Substitutions in an antibody Fv designed against ribosome-binding factor A

The starting design was an antibody Fv modelled against ribosome-binding factor A from the Patescibacteria group. Its heavy-chain loops lay across the target's strands and neighbouring helices, while its light-chain loops mainly met an adjoining target loop. All structures and binding effects described here were calculated rather than measured, and only experiments could confirm them.

Target sequence: MNYRPLRVANLIRDELSQLILRGMEFSGALVTVTEVVVDKKLEGAAVKVSILPSGKALDALRALKNNEKRLQRELGRKLNIRPMPKIHFELDRGPEKAAGVEKLLLGG

Starting design: VH: QVQLVQSGAEVKKPGASVKVSCKASGYDFKLHLINWMRQAPGQGLEWMGWIFPYVDLPKYADKFQGRVTFTLDTSISTAYMELSRLRSDDTAVYYCARQDLQRNIAIDYWGQGTLVTVSS VL: DVVMTQSPLSLPVTLGQPASISCRSSQSLVSSSGNTFLHWYLQKPGQSPQLLIYKVSNRFSGVPDRFSGSGSGTDFTLKISRVEAEDVGVYYCMQNDFGSATFGQGTKLEIK

Backbone model:
Amino acid sequence: MNYRPLRVANLIRDELSQLILRGMEFSGALVTVTEVVVDKKLEGAAVKVSILPSGKALDALRALKNNEKRLQRELGRKLNIRPMPKIHFELDRGPEKAAGVEKLLLGG
Amino acid sequence: QVQLVQSGAEVKKPGASVKVSCKASGYDFKLHLINWMRQAPGQGLEWMGWIFPYVDLPKYADKFQGRVTFTLDTSISTAYMELSRLRSDDTAVYYCARQDLQRNIAIDYWGQGTLVTVSS
Amino acid sequence: DVVMTQSPLSLPVTLGQPASISCRSSQSLVSSSGNTFLHWYLQKPGQSPQLLIYKVSNRFSGVPDRFSGSGSGTDFTLKISRVEAEDVGVYYCMQNDFGSATFGQGTKLEIK
Repeated sequence: MNYRPLRVANLIRDELSQLILRGMEFSGALVTVTEVVVDKKLEGAAVKVSILPSGKALDALRALKNNEKRLQRELGRKLNIRPMPKIHFELDRGPEKAAGVEKLLLGG
Repeated sequence: QVQLVQSGAEVKKPGASVKVSCKASGYDFKLHLINWMRQAPGQGLEWMGWIFPYVDLPKYADKFQGRVTFTLDTSISTAYMELSRLRSDDTAVYYCARQDLQRNIAIDYWGQGTLVTVSS
Repeated sequence: DVVMTQSPLSLPVTLGQPASISCRSSQSLVSSSGNTFLHWYLQKPGQSPQLLIYKVSNRFSGVPDRFSGSGSGTDFTLKISRVEAEDVGVYYCMQNDFGSATFGQGTKLEIK
């Protein structure tokens, strides 16, 4: 693998986590960045997010997607990366699935 | 049987740091927030921030940004709070508490508290 | 920042009588989803705080039904229908979202 995409992914994950945490409200949901994957041409970045509680996932994901261009611009101002990959949000259901299994094992 | 057990009382001099531990049991440690609060003698409750163990992501209250650090050891279900450059007005009981992310969203289970005394 | 203001700050009550505590937020606590994350806590003398009421009106596990919560927007109330000796302590309202949490300044309930 080319080390540059991994380095860019880490920079995006770290900065985007702070931008989301400090700059967006999700009506009683916690949105966290769990993984960023940057393609080898540095053209796109897939941003996986976890949304809890899971009943808020669709609304929060829609809000994130509606803000991709704004967040892209804020990332560009904070990170001195050329080219700056386009970000695309997608849902990580890992924490939701783990919570569902815990509930079943505890009988509730 | 959710339980949070904190480390014992500490006496510190101004300028020092303190690190309080919080061991959780009875639930899946990674799936809920750990919040930190403090209470100065005779005063109300003050929120310091939280940490989310699933992604090792802290959030600090603005007042404490730059002086407090939240860390984890997930292998032993333990959270830590370190407060640096202590002043006498940091004398307080420090609490860790769980914030439920599945249902009530409230800070529902609290540790017993850790008294930190800062005196010259 | 959301400021939570309680009244009264001191509440002497005759045993067996009702009590009421008010909590007011500096801005509406109604989220776009319609949820209101306003909670009530009791700190008994020498103890950690314990959750009484979550999301305005839901009693937490093990909380007696003489405790009830109500309100909306910026104005919230905790009621105790018949005060018992074990109800002595400091009551806090608290609002949270994932950006912050703020407590009211507390209401000390005493038996007179």

Residues are numbered sequentially along each chain, not by an antibody convention. Each variant was compared with the parent sequence, meaning the best design at that point.

1. Heavy-chain F52H was combined with light-chain S32D. Heavy-chain Phe52 had rested against target Leu30 and Thr32, and light-chain Ser32 had hydrogen-bonded to target Ser27. The pair was predicted to diminish binding and was dropped. The variant could not be placed reliably on the target, and the effects of the two substitutions could not be separated.

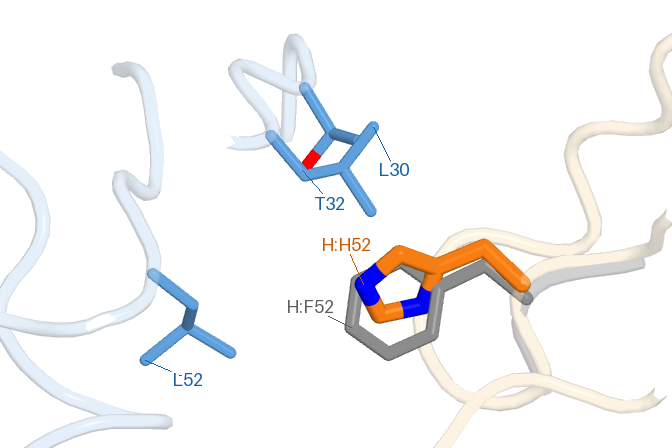
Heavy-chain F52H is overlaid on the parent's pose, with the old side chain gray, the new one orange, and target Leu30, Thr32 and Leu52 blue. Here and below, any dashes link polar atoms that lie close in one sampled model; the description keeps to bonds found in a majority of the models.

2. Heavy-chain Y54D replaced a CDR-H2 tyrosine that lay against target Pro95. This substitution was expected to hurt, so the parent sequence stood. No dependable pose emerged, but a short, charged aspartate would probably cover the nonpolar proline ring poorly.

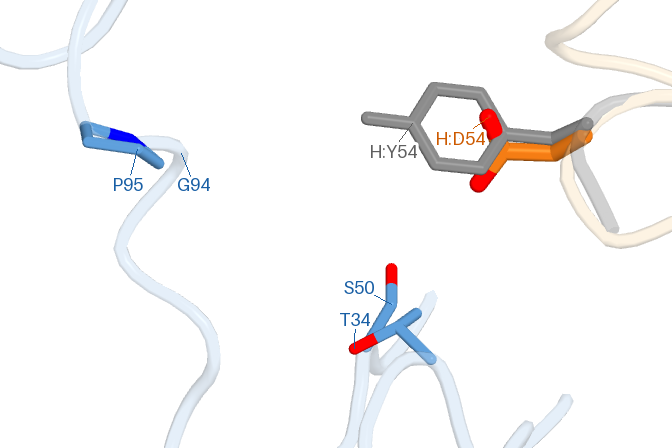
Heavy-chain Y54D is shown with target Thr34, Ser50, Gly94 and Pro95.

3. Light-chain F37N changed a CDR-L1 phenylalanine that touched target Gly28. It was predicted to strengthen binding and entered the parent sequence. Light-chain Asn37 made no persistent target contact, while heavy-chain Leu31 gained one with target Pro95. Removing the bulky ring may have let the Fv settle more favorably, although the contacts did not establish this.

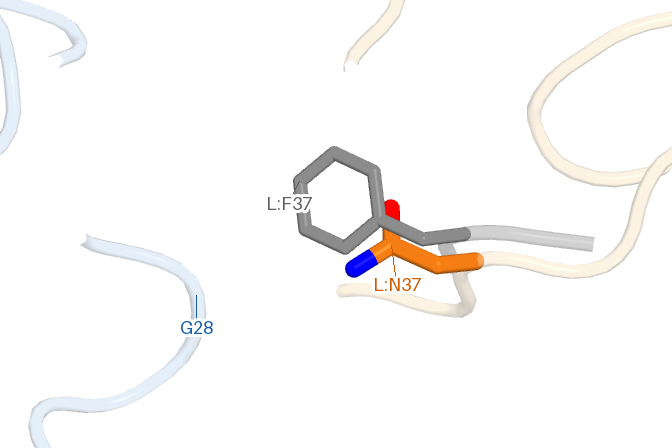
Light-chain F37N is shown with target Gly28.

4. Light-chain F98N altered CDR-L3, where the phenylalanine had covered target Gly28, Ala29 and Leu30. Binding was predicted to weaken sharply, and the phenylalanine was kept. The variant's placement was uncertain. A small polar amide presumably could not replace the broad nonpolar face that the ring offered this stretch of the target.

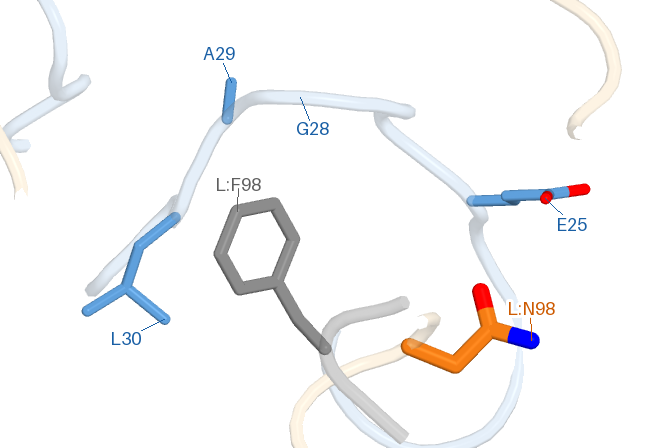
Light-chain F98N appears with target Glu25, Gly28, Ala29 and Leu30.

5. Heavy-chain V55T/L101V changed a CDR-H2 valine that contacted target Thr32 and Thr34, and a CDR-H3 leucine that contacted target Leu30 and Leu52. Together they were expected to hurt, and neither was retained. No reliable complex was obtained. Added polarity at the first site, shorter reach at the second, or both may have loosened the packing against the strands.

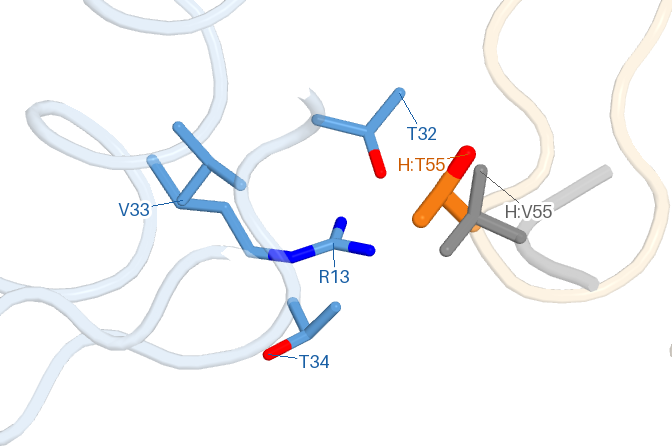
Heavy-chain V55T is drawn with target Arg13, Thr32, Val33 and Thr34.

6. Heavy-chain V55S changed only the valine beside target Thr32 and Thr34. It was predicted to diminish binding greatly and was set aside. Its contacts could not be assigned, but serine lacks the branched hydrocarbon that probably fitted against the threonine methyl groups.

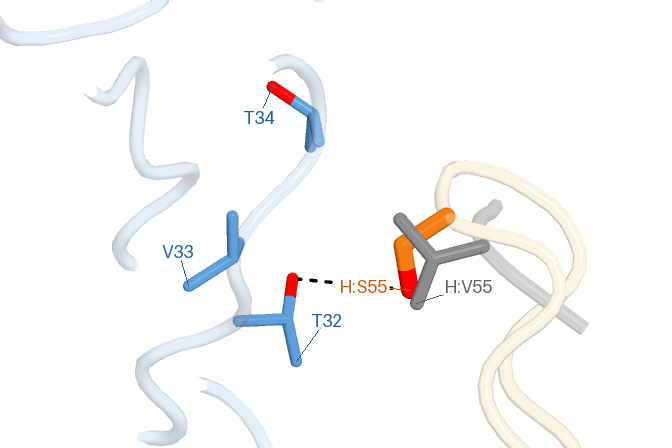
Heavy-chain V55S is shown with target Thr32, Val33 and Thr34.

7. Heavy-chain F52H, now made alone, replaced the ring lying on target Leu30 and Thr32. The substitution was predicted to weaken binding severely, leaving the parent sequence in place. Although no trustworthy pose resulted, the smaller, more polar imidazole seemed a poor partner for the leucine. The milder loss in variant 1 could not be credited to light-chain S32D, because the parent sequences also differed.

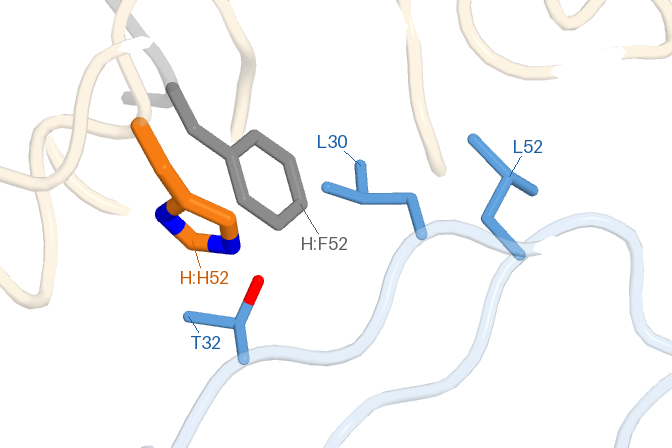
Heavy-chain F52H appears with target Leu30, Thr32 and Leu52.

8. Heavy-chain D28F replaced a CDR-H1 aspartate that sat against target Glu102. This was predicted to boost binding and was carried forward. Heavy-chain Phe28 lay along target Val101, Glu102 and Leu105, with a backbone hydrogen bond to Glu102. The change probably relieved repulsion between two acidic side chains while covering a nonpolar patch on the target helix.

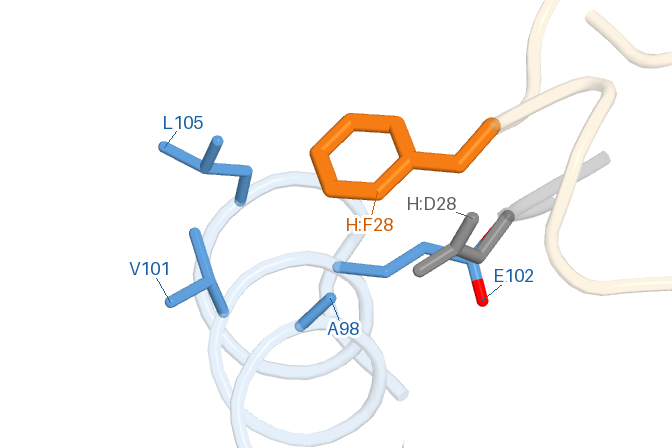
Heavy-chain D28F is shown with target Ala98, Val101, Glu102 and Leu105.

9. Heavy-chain L57Q changed a CDR-H2 leucine that bridged target Leu21 and Thr32. It was expected to hurt considerably and was not kept. The variant had no well-defined pose. A likely cost was putting a polar amide where two leucines had shielded each other from water.

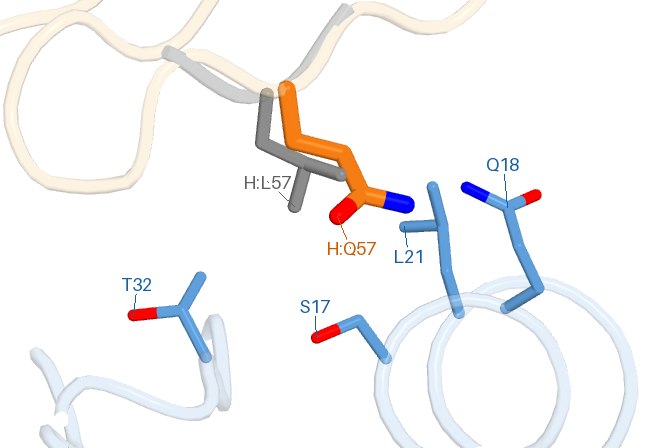
Heavy-chain L57Q is overlaid on the parent's pose, with target Ser17, Gln18, Leu21 and Thr32.

10. Heavy-chain Y54M replaced the tyrosine, which in this parent sequence touched target Thr34 and Pro95. Predicted binding was essentially unchanged, and the tyrosine stayed. Heavy-chain Met54 kept only the proline contact. Elsewhere, light-chain Ser31 gained contact with target Ser27, and heavy-chain Leu57 lost contact with target Thr32. Taken with variant 2, this suggested that nonpolar bulk against the proline mattered more than an aromatic ring.

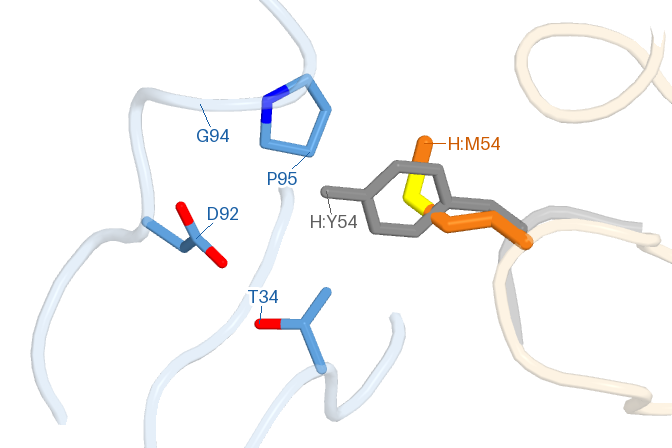
Heavy-chain Y54M is drawn with target Thr34, Asp92, Gly94 and Pro95.

11. Heavy-chain Y27T altered a CDR-H1 tyrosine that only grazed target Glu102 and Leu106. The variant was predicted to weaken binding and was discarded. The threonine still brushed Glu102, but other heavy-chain contacts shifted. Heavy-chain Tyr54 gained a hydrogen bond to target Asp92, and heavy-chain Gln102 met target Pro53 and bonded to the backbone of target Ser54. Meanwhile, target Glu102 lost its contact with heavy-chain Leu31 and its hydrogen bond with heavy-chain His32, and heavy-chain Lys59 left target Leu21. The tyrosine may therefore have acted indirectly, by supporting the shape of its loop.

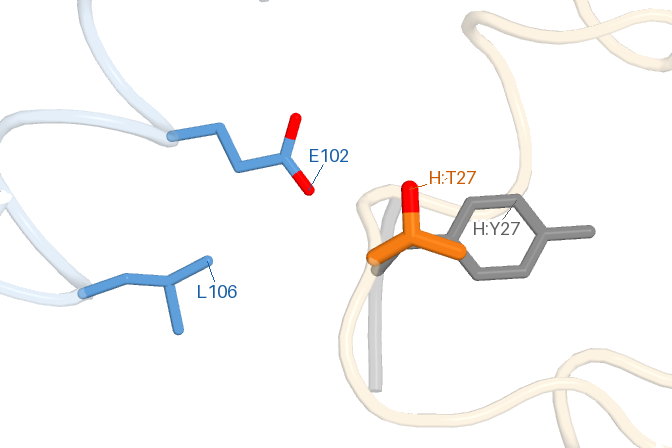
Heavy-chain Y27T is shown with target Glu102 and Leu106.

12. Heavy-chain V55Y put an aromatic ring in place of the valine on target Thr32 and Thr34. Binding was predicted to diminish markedly, so the valine remained. The complex could not be modelled with confidence. Since serine had also fared badly, the site appeared to need a compact nonpolar group, with tyrosine probably too large.

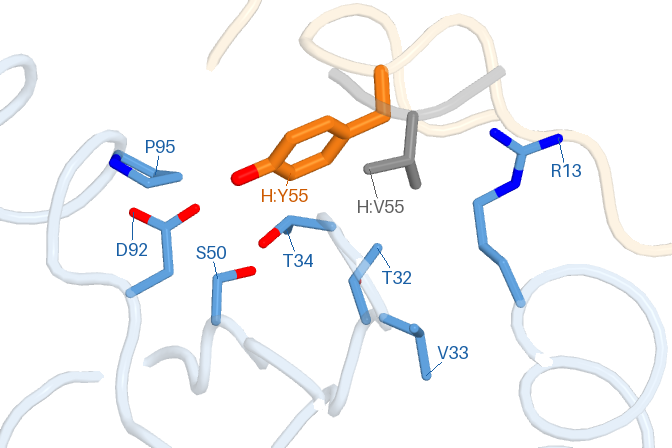
Heavy-chain V55Y appears with target Arg13, Thr32, Val33, Thr34, Ser50, Asp92 and Pro95.

13. Heavy-chain H32Y was combined with light-chain G99Y. The CDR-H1 histidine had hydrogen-bonded to target Glu102, whereas the CDR-L3 glycine had no lasting target contact. The pair was predicted to strengthen binding, and both joined the parent sequence. Heavy-chain Tyr32 both bonded to the glutamate and leaned against it. Light-chain Tyr99 contacted target Leu21 and Leu30 and hydrogen-bonded to the backbone of target Ala29 and Val31. In addition, light-chain Phe98 reached target Pro53, and heavy-chain Gln102 exchanged a contact with target Ala99 for hydrogen bonds to the backbone and side chain of target Ser54. Filling the space beside the glycine plausibly contributed, but neither substitution was tested alone.

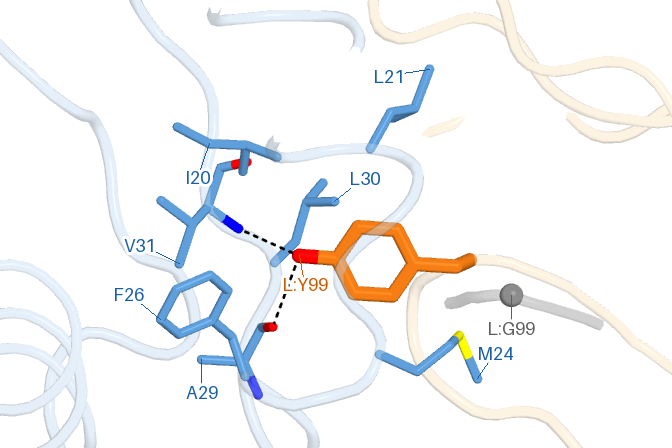
Light-chain G99Y is shown with target Ile20, Leu21, Met24, Phe26, Ala29, Leu30 and Val31.

14. Heavy-chain Y54G was paired with light-chain Y99S. The heavy-chain tyrosine had touched target Thr34 and Pro95, and the light-chain tyrosine had engaged target Leu21, Leu30 and the nearby backbone. This variant was expected to hurt badly and was rejected. The Fv adopted a different pose, in which heavy-chain Gly54 just reached target Glu25 and light-chain Ser99 skimmed target Leu52. Losing both rings probably removed support for the previous orientation, though the share due to each was unknown.

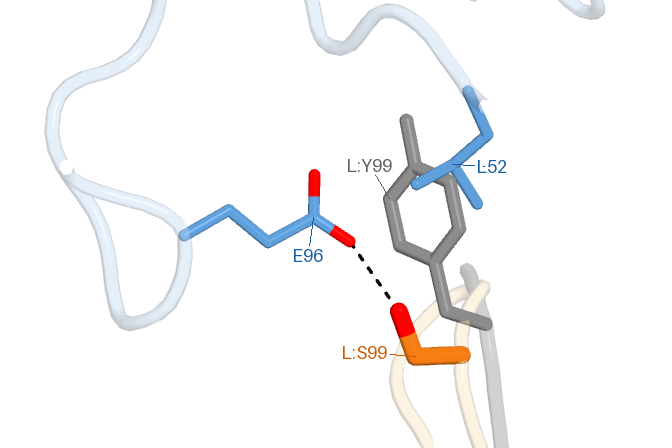
Light-chain Y99S is shown with target Leu52 and Glu96, with the parent overlaid on the variant's pose.

15. Light-chain S31G removed a CDR-L1 side chain in marginal contact with target Ser27 and Gly28. It was expected to make little difference and was not adopted. The glycine remained in faint contact with Ser27, consistent with a peripheral position that contributed little.

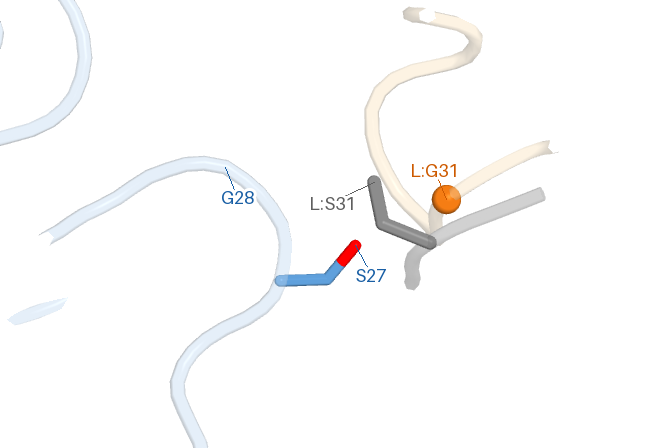
Light-chain S31G is drawn with target Ser27 and Gly28.

16. Heavy-chain F28D restored the starting aspartate. The phenylalanine had rested on target Val101 and Glu102, with a backbone hydrogen bond to the latter. The reversal was predicted to diminish binding, and the parent sequence was retained. Heavy-chain Asp28 held no stable target contact, supporting the inference from variant 8 that this part of the helix suited a nonpolar ring better than an acid.

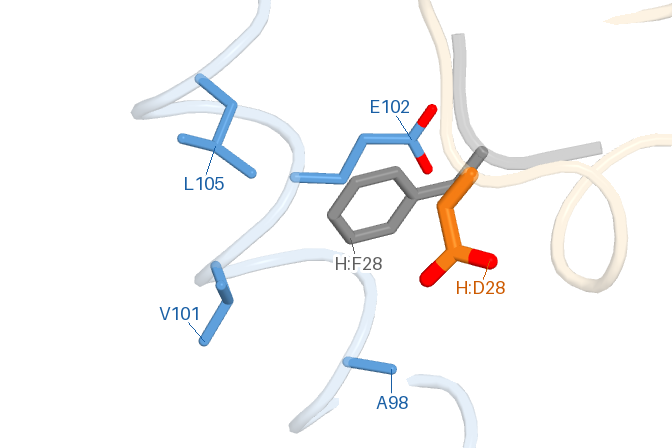
Heavy-chain F28D appears with target Ala98, Val101, Glu102 and Leu105.

The best design overall was variant 13, which carried heavy-chain D28F/H32Y and light-chain F37N/G99Y. Its interface was modelled with confidence, and it was predicted to bind far better than the starting design.

Final design: VH: QVQLVQSGAEVKKPGASVKVSCKASGYFFKLYLINWMRQAPGQGLEWMGWIFPYVDLPKYADKFQGRVTFTLDTSISTAYMELSRLRSDDTAVYYCARQDLQRNIAIDYWGQGTLVTVSS VL: DVVMTQSPLSLPVTLGQPASISCRSSQSLVSSSGNTNLHWYLQKPGQSPQLLIYKVSNRFSGVPDRFSGSGSGTDFTLKISRVEAEDVGVYYCMQNDFYSATFGQGTKLEIK

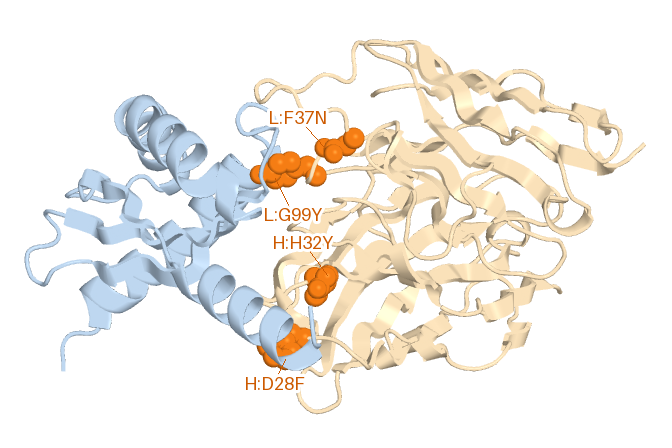
The whole final complex is shown with the target pale blue, the Fv pale orange, and side chains that differ from the start as orange spheres.

Overall, the predictions favored close nonpolar packing over target Leu21, Leu30, Thr32 and Thr34. The clearest requirements were phenylalanine rings at heavy-chain 52 and light-chain 98, a compact valine at heavy-chain 55 and a leucine at heavy-chain 57. Heavy-chain Trp50 and Leu101 also lined this surface but were not varied individually. Along the target helix, the models preferred a sizeable, largely nonpolar residue at heavy-chain 54, either tyrosine or methionine, and phenylalanine at heavy-chain 28. Tyrosines at heavy-chain 32 and light-chain 99, which combined packing with hydrogen bonding, were favored as a pair, and asparagine was preferred to phenylalanine at light-chain 37. The predictions argued against polar replacements in the nonpolar core, a bulky ring at heavy-chain 55, aspartate at heavy-chain 28 or 54, and shrinking heavy-chain Tyr27 despite its slight contact with the target.